The binder, a nanobody, covered a cysteine-rich face of a nuclear receptor domain-containing protein from Bilateria. The surface took in a stretch near the N-terminus, a long polar loop and the end of a helix. Structures and outcomes alike were computed, and no binding was ever measured.

Target sequence: MPLENDACDLPTACCPVCGDKVSGYHYGLPTCESCKGFFKRTVQNKKEYHCTDTGACTIDRVHRKRCAHCRFQKCLSVGMRTEGISFL

Starting nanobody, numbered sequentially along the chain: QVQLVESGGGLVQAGGSLRLSCAASGSSFYYYYDGWYRQAPGKQRELVATIYKNIPPYYADSVKGRFTISRDNAKNTVYLQMNSLKPEDTAVYYCRHETVRGYMLYDYWGQGTQVTVSS

The predicted pose of the binder on its target:
């Protein structure tokens, strides 16, 4: 019997940052390839972004490139770990 | 249909405390990304705290150690306990709920509740 799946249908196959298809386990949790690369570049280059819009932009697979500030904030808020990028 | 009802805002002196509540209908907070944002006059909306599944909650640096986000699954309610309040915490506070369907995210927002901290 399904566990009220309509209310609980965030599949483990969806990236918690943008909802796109998970490509693997990256930086502490399952993410898509795009958010993996974005997070790595941001941390490695010590980028600081500013939002030119609401400060609370929607980050989905269609809009994720429109605001790096909100995207990176989302990455941190869902638990992506900078330690996983350690400059080994 | 997801509806969010916020409560608990008000006027308080610096150093005081408030507890905000966000009650949801039509969706469960446990399985989705949920949080509190705030918007002060003349500023952009900013993330305050998030709660997502069983991972440790996330907090903005400006509120760490003073604010605590929590959830009550039986009441389908998310809380923000705000202690040691400062005038710079003055803002409208919004509850945000995100769901996923078909590899797309859908955002729902509460109406906002005013928090005013006098010095």
């Amino acid at each position: 019997m399904p566990l009220e799946n309509d209310a609980c249908d965030l599949p483990t196959a969806c990236c918690p940052v943008c909802g796109d298809k998970v490509s693997g386990y990256h930086y502490g949790l399952p993410t898509c390839e795009s958010c993996k690369g974005f997070f790595k570049r941001t941390v490695q280059n010590k980028k600081e972004y500013h939002c030119t819009d609401t400060g609370a932009c929607t980050i989905d697979r269609v809009h994720r490139k429109r605001c790096a500030h909100c995207r990176f904030q989302k990455c941190l808020s869902v638990g992506m770990r900078t330690e996983g990028i350690s400059f080994l | 249909q997801v509806q969010l009802v916020e409560s608990g805002g008000g006027l308080v002196q610096a150093g005081g405390s408030l507890r905000l509540s966000c009650a949801a209908s039509g969706s469960s907070f446990y399985y989705y990304y949920d949080g509190w944002y705030r918007q002060a006059p003349g500023k952009q909306r900013e993330l305050v705290a998030t709660i997502y599944k069983n991972i440790p909650p996330y907090y903005a640096d400006s509120v760490k150690g003073r604010f605590t986000i929590s959830r009550d699954n039986a009441k389908n309610t998310v809380y923000l306990q705000m202690n040691s309040l400062k005038p710079e915490d003055t803002a409208v506070y919004y509850c945000r709920h995100e769901t996923v369907r078909g590899y797309m995210l859908y955002d729902y927002w509460g109406q906002g509740t005013q928090v005013t901290v006098s010095s």

In the starting model, CDR1 and CDR2 lay mainly against the helix end at target Q73–V78, and CDR3 reached from target C14–K21 across to V62. Framework residues Y37, Q44, R45 and W109 met the target's C51–A56 loop. A script chose the replacements, all of them in the binder, and each mutant was built from and compared with the current lead, at first the starting design.

The first mutant was Y33→F/T50→D/D107→E. Y33 had rested on target K74, S77 and V78 and hydrogen-bonded to S77, T50 had bonded to the S77 backbone, and D107 to target T58. It ranked far lower, with no reliable placement on the target. Phenylalanine lacks the tyrosine hydroxyl and aspartate is a poor partner for a backbone carbonyl, so bonding around S77 may have suffered, although the three replacements could not be separated.

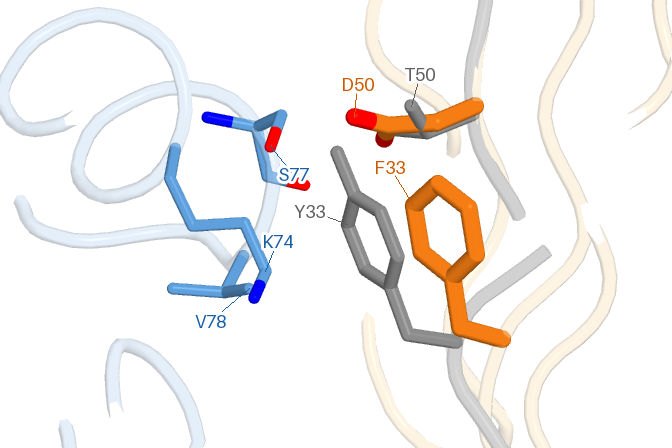
Y33→F/T50→D laid onto the lead's pose near target K74, S77 and V78, with old side chains gray, new ones orange and target residues blue. The close-ups each come from a single predicted structure, whose polar contacts are dashed; some don't hold up in repeat predictions, and the text doesn't count them.

Y52→N/L105→D replaced a CDR2 ring lying on target P16 and V78 and a CDR3 leucine nestled against target C18, G19 and D60. Predicted affinity decreased sharply, and the complex could not be modelled with confidence. Both replacements gave up nonpolar surface, and an aspartate at 105 might also have been repelled by target D60.

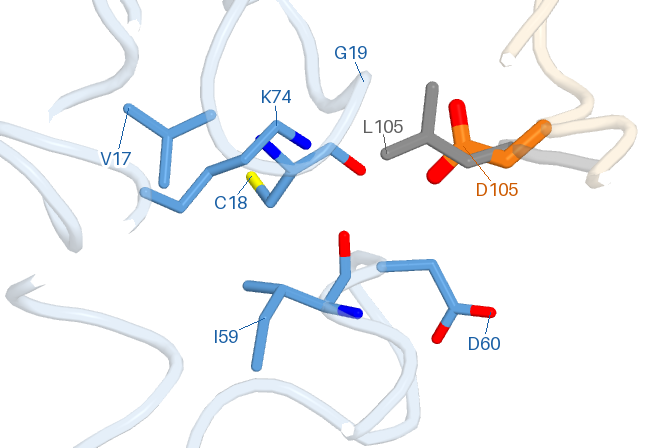
L105→D laid onto the lead's pose beside target C18, G19 and D60.

Y33→F/L105→F took the hydroxyl from the tyrosine bonded to target S77 and put a ring in place of the leucine on target C18 and G19. The pair was predicted to be severely damaging, leaving the binding mode uncertain. Staying hydrophobic was not enough, perhaps because 33 needed its hydrogen bond or 105 needed the shape of leucine.

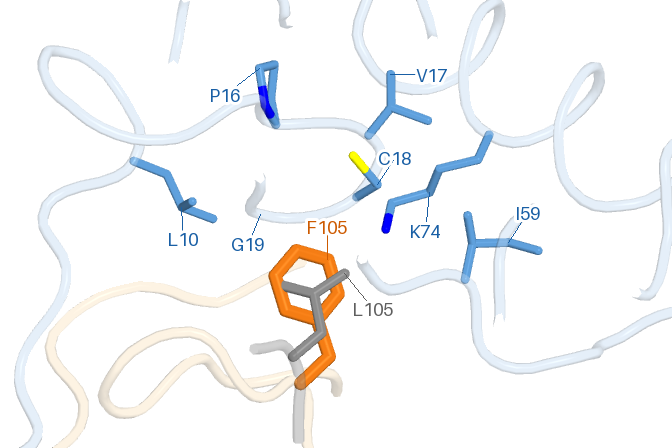
L105→F among target V17, C18, G19 and I59.

In Y52→H/I55→T, both original residues had touched target V78, and Y52 had also covered P16. The mutant ranked about level with the current lead and was not adopted. H52 stayed on P16, while T55 kept contact with V78 and hydrogen-bonded to its backbone. Elsewhere, binder Y30 met target D9 and Y33 lost its packing on S77. A smaller ring apparently sufficed over the proline, and the new bond may have offset the lost packing.

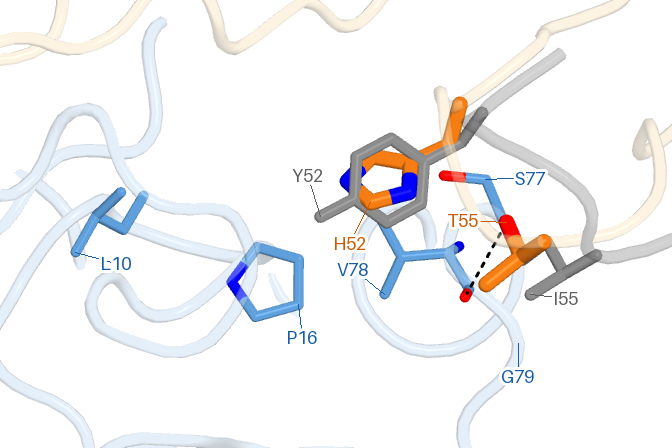
Y52→H/I55→T near target P16, S77 and V78.

Y31→F/Y33→W/R96→S altered the tyrosine on target C8, the tyrosine on the helix end, and an arginine bonded to the backbone of target A56 and C57. It ranked far lower and had no convincing pose. Serine was probably too short to reach that backbone, and tryptophan could not have reproduced the geometry of the Y33 hydroxyl.

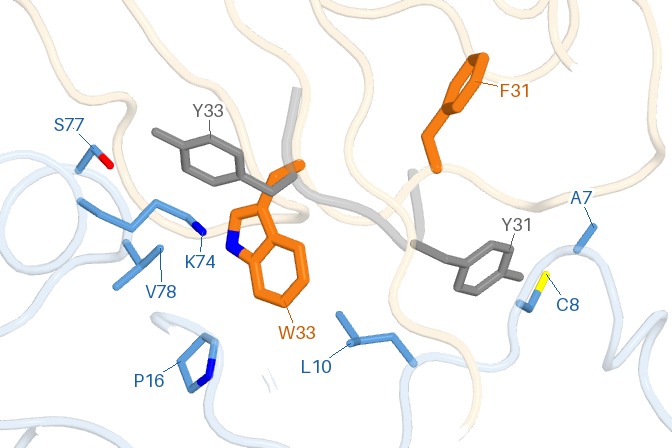
Y31→F/Y33→W laid onto the lead's pose near target C8, K74, S77 and V78.

Next came T50→L/V100→K/Y103→S. T50 had bonded to target S77, V100 and Y103 had both leaned on target C14, and Y103 had also reached K21. A large decrease in predicted affinity followed, with no dependable model of the complex. Leucine cannot make a side-chain hydrogen bond, and lysine and serine would plausibly have covered C14 less well.

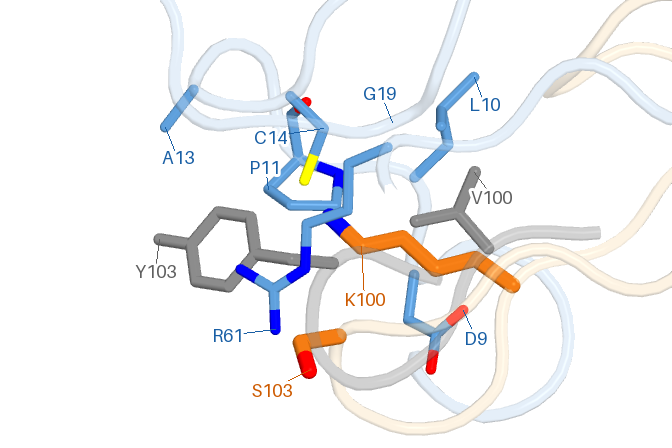
V100→K/Y103→S laid onto the lead's pose around target P11, C14 and G19.

Y33→N/R96→Y exchanged the ring on target K74, S77 and V78 along with the arginine that reached the A56–C57 backbone. This was predicted to be highly damaging, and the nanobody found no well-defined position. Asparagine can hydrogen-bond but lacks the reach and flat surface of tyrosine. Since R96 was only ever replaced together with Y33, its own importance remained unclear.

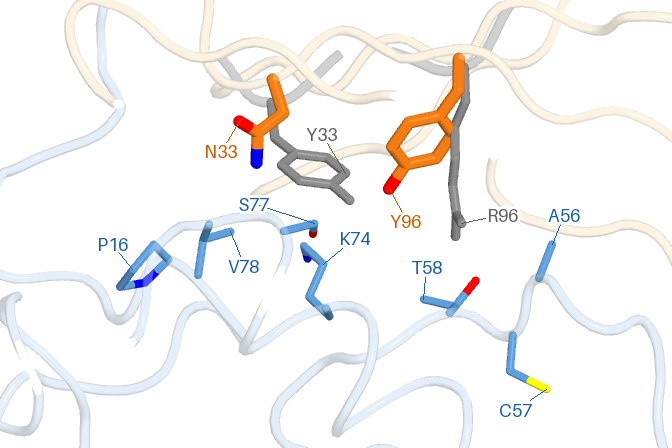
Y33→N/R96→Y laid onto the lead's pose near target A56, C57, K74 and S77.

Y33→I/Y52→R/Y58→L removed rings from around the helix end, where Y33 had touched target K74, S77 and V78, Y52 had touched P16 and V78, and Y58 had touched L76 and S77. The mutant ranked far below the current lead and could not be placed reliably. Flat aromatic faces may have fitted this patch better than branched or long, charged side chains.

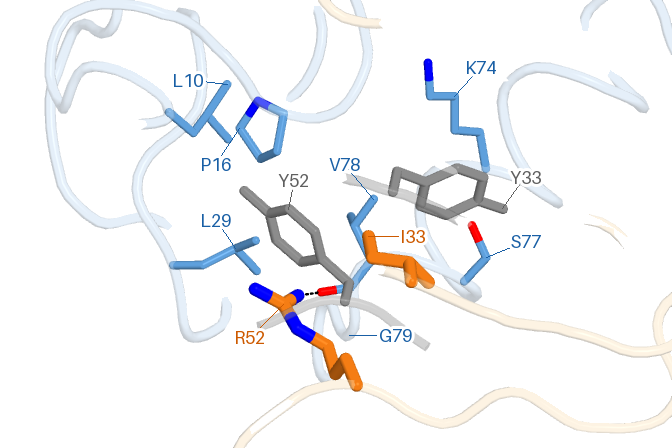
Y33→I/Y52→R near target P16, K74, S77 and V78.

With Y31→N/T50→Q, the contacts at stake were Y31 on target C8 and the T50 bond to the S77 backbone. Predicted affinity decreased steeply, and no trustworthy pose emerged. Glutamine can donate a hydrogen bond, but it may have been too long for a space that threonine had filled.

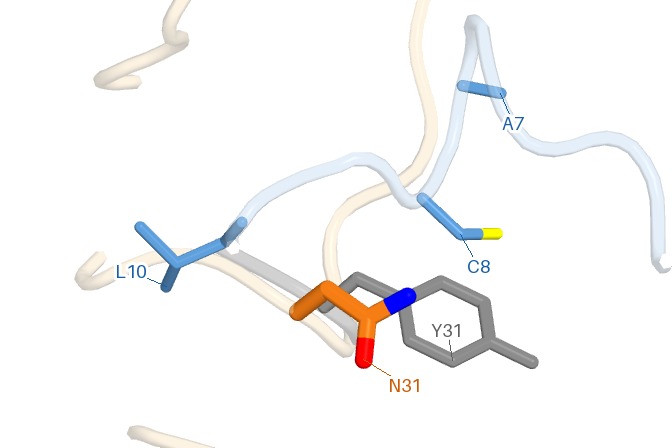
Y31→N laid onto the lead's pose beside target A7, C8 and L10.

Y31→W/Y32→N changed neighbouring CDR1 tyrosines, one lying on target C8 and the other grazing target D6. The pair was predicted to be tolerated, with no real gain, so the current lead stayed. W31 only brushed target P11 and N32 made no lasting contact, while binder K53 gained a hydrogen bond to the P11 backbone. The ring on C8 thus seemed dispensable, which cast suspicion on T50→Q in the preceding mutant.

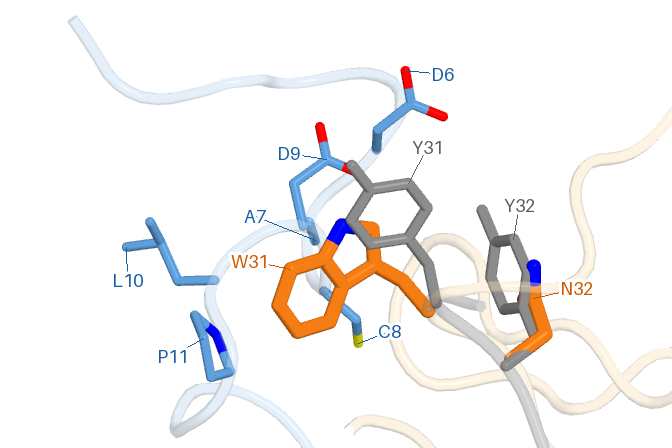
Y31→W/Y32→N near target D6, C8 and P11.

I55→R/V100→L/G102→Q put larger side chains where I55 had touched target V78, V100 had touched C14, and G102 had skimmed R61. It ranked much lower, without a credible bound arrangement. Arginine may have suited the nonpolar V78 contact poorly, or losing glycine may have restricted the shape of CDR3.

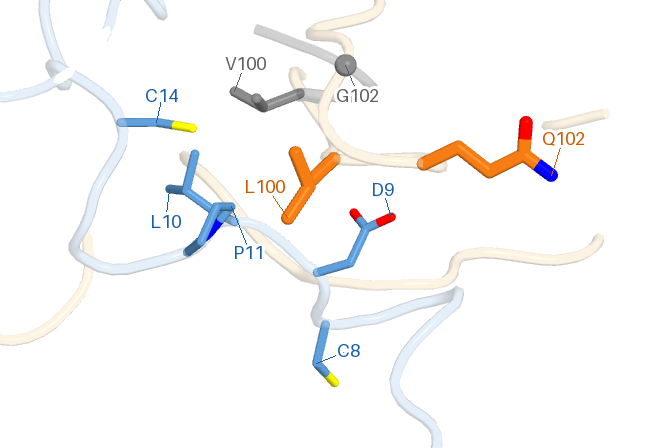
V100→L/G102→Q laid onto the lead's pose near target C8, P11 and C14.

Y31→F/Y58→H/V100→L involved residues that had rested on target C8, on L76 and S77, and on C14, respectively. Predicted affinity decreased, though the complex still had a defined pose. F31 had no steady contact, H58 remained on L76 and S77, and L100 touched both C8 and C14. Binder R45 also lost its packing on target A56. The smaller ring at 58 may have covered the helix less well, but the contacts did not single out a cause.

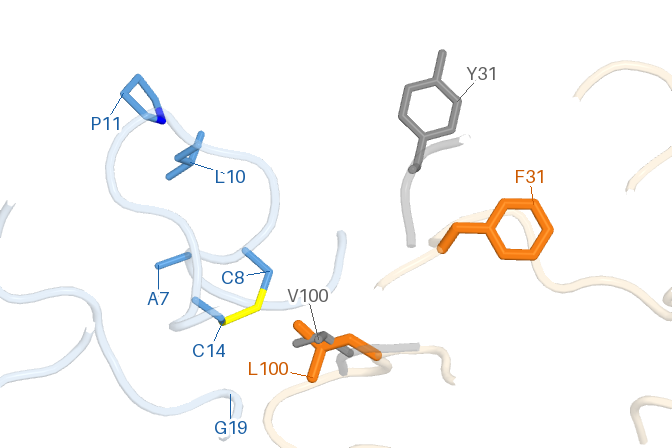
Y31→F/V100→L near target C8, L10 and C14.

Y58→N/Y103→I/L105→T trimmed side chains that had lain on target L76 and S77, on C14 and K21, and on C18, G19 and D60. The combination was predicted to be very damaging, and its position on the target was unresolved. The likely cost was a loss of buried surface at the helix and under CDR3 at once.

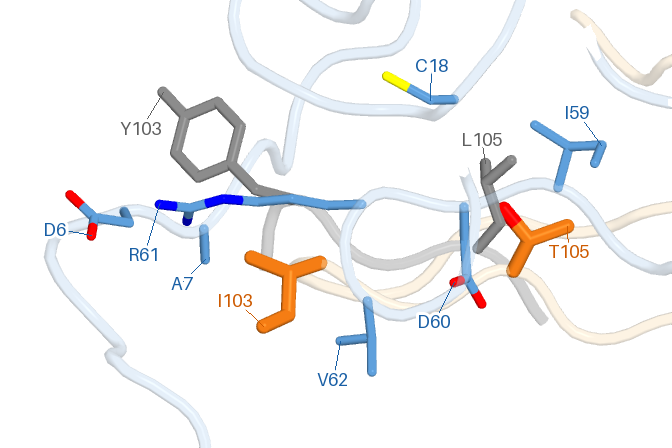
Y103→I/L105→T near target C18, D60, R61 and V62.

Before Y31→W/Y32→M/K53→W, Y31 had sat on target C8, Y32 had scarcely reached D6, and K53 had no stable partner. Predicted affinity was essentially unchanged, and the replacements were not kept. W31 made no steady contact, but M32 settled on target C14 and W53 on P11 and T12. These gains may have been cancelled by packing lost between binder Y33, Q44 and L105 and target S77, G55 and D60, respectively.

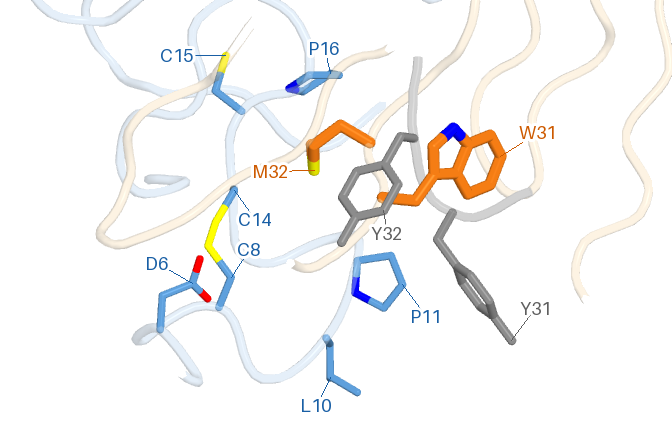
Y31→W/Y32→M near target C8, P11, C14 and P16.

S28→M/Y58→R paired a CDR1 serine that had no regular target contact with the tyrosine on target L76 and S77. The mutant ranked far lower, and its pose was unreliable. Y58→R was the likelier cause, since it traded a contacting ring for a flexible positive charge beside a helix already carrying target K74.

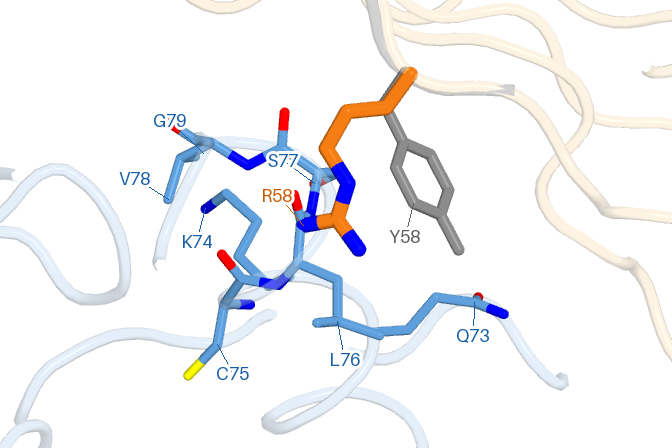
Y58→R laid onto the lead's pose beside target K74, L76 and S77.

Y31→N/Y32→F/D107→T affected the ring on target C8, the faint contact with D6, and the hydrogen bond to T58. It was predicted to be advantageous and became the current lead, carrying all three replacements forward. Neither N31 nor F32 held a steady contact, T107 only grazed target T58, and binder Y33 lost its packing on S77. These contacts did not explain the gain. The presence of N31 here did, however, strengthen the case against T50→Q in their earlier pairing.

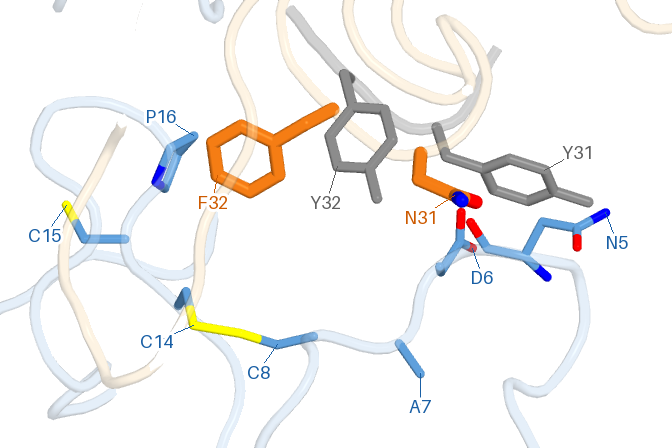
Y31→N/Y32→F near target D6, C8 and C14.

F32→W/K53→R changed two residues that had no consistent target contact in the new lead. Predicted affinity increased, and both replacements were kept. W32 lay on target C14 and P16, R53 rested on P11, and binder Y33 regained its packing on S77, although R96 lost its bond to the C57 backbone. The broad indole and the long arginine probably covered more of this proline-rich patch. Neither could be credited alone, and similar contacts from M32 and W53 had brought no net gain.

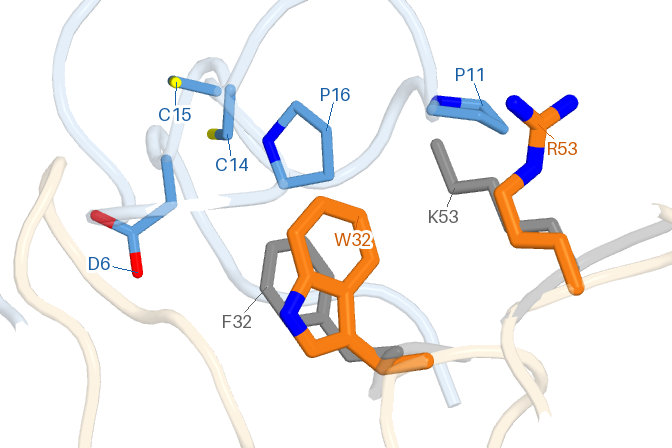
F32→W/K53→R near target P11, C14 and P16.

That mutant was the best design overall, differing from the start by Y31→N/Y32→W/K53→R/D107→T. It ranked far higher than the starting nanobody, with a moderately confident predicted interface.

Final sequence: QVQLVESGGGLVQAGGSLRLSCAASGSSFYNWYDGWYRQAPGKQRELVATIYRNIPPYYADSVKGRFTISRDNAKNTVYLQMNSLKPEDTAVYYCRHETVRGYMLYTYWGQGTQVTVSS

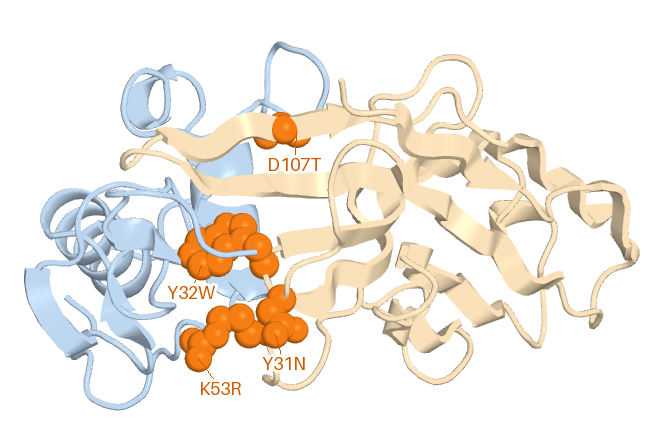
The final complex, with the target pale blue, the binder pale orange and side chains that differ from the start as orange spheres.

Taken together, the predictions favored keeping binder Y33 and T50 hydrogen-bonded to target S77, with Y58 over L76 and S77 and a ring at 52, tyrosine or histidine, over P16. In CDR3 they favored nonpolar cover for target C14–G19 from V100, Y103 and L105. Every mutant that changed 33, 50, 58, 100, 103 or 105 ranked lower, though always with other replacements present. The salt bridge from binder E98 to target K74 and the framework contacts with the target's C51–A56 loop persisted, but those binder residues were never varied. Binder R96 ended up close to the like charge of target K74, leaving its value uncertain.

The room for change lay at the rim, where the predictions favored tryptophan at 32 together with arginine at 53 over target P11, C14 and P16, and needed neither a ring at 31 nor an acid at 107. They argued against giving up the hydroxyls at 33 and 50, stripping rings from the helix end, and putting charged or small polar side chains where CDR3 covered the target's cysteines.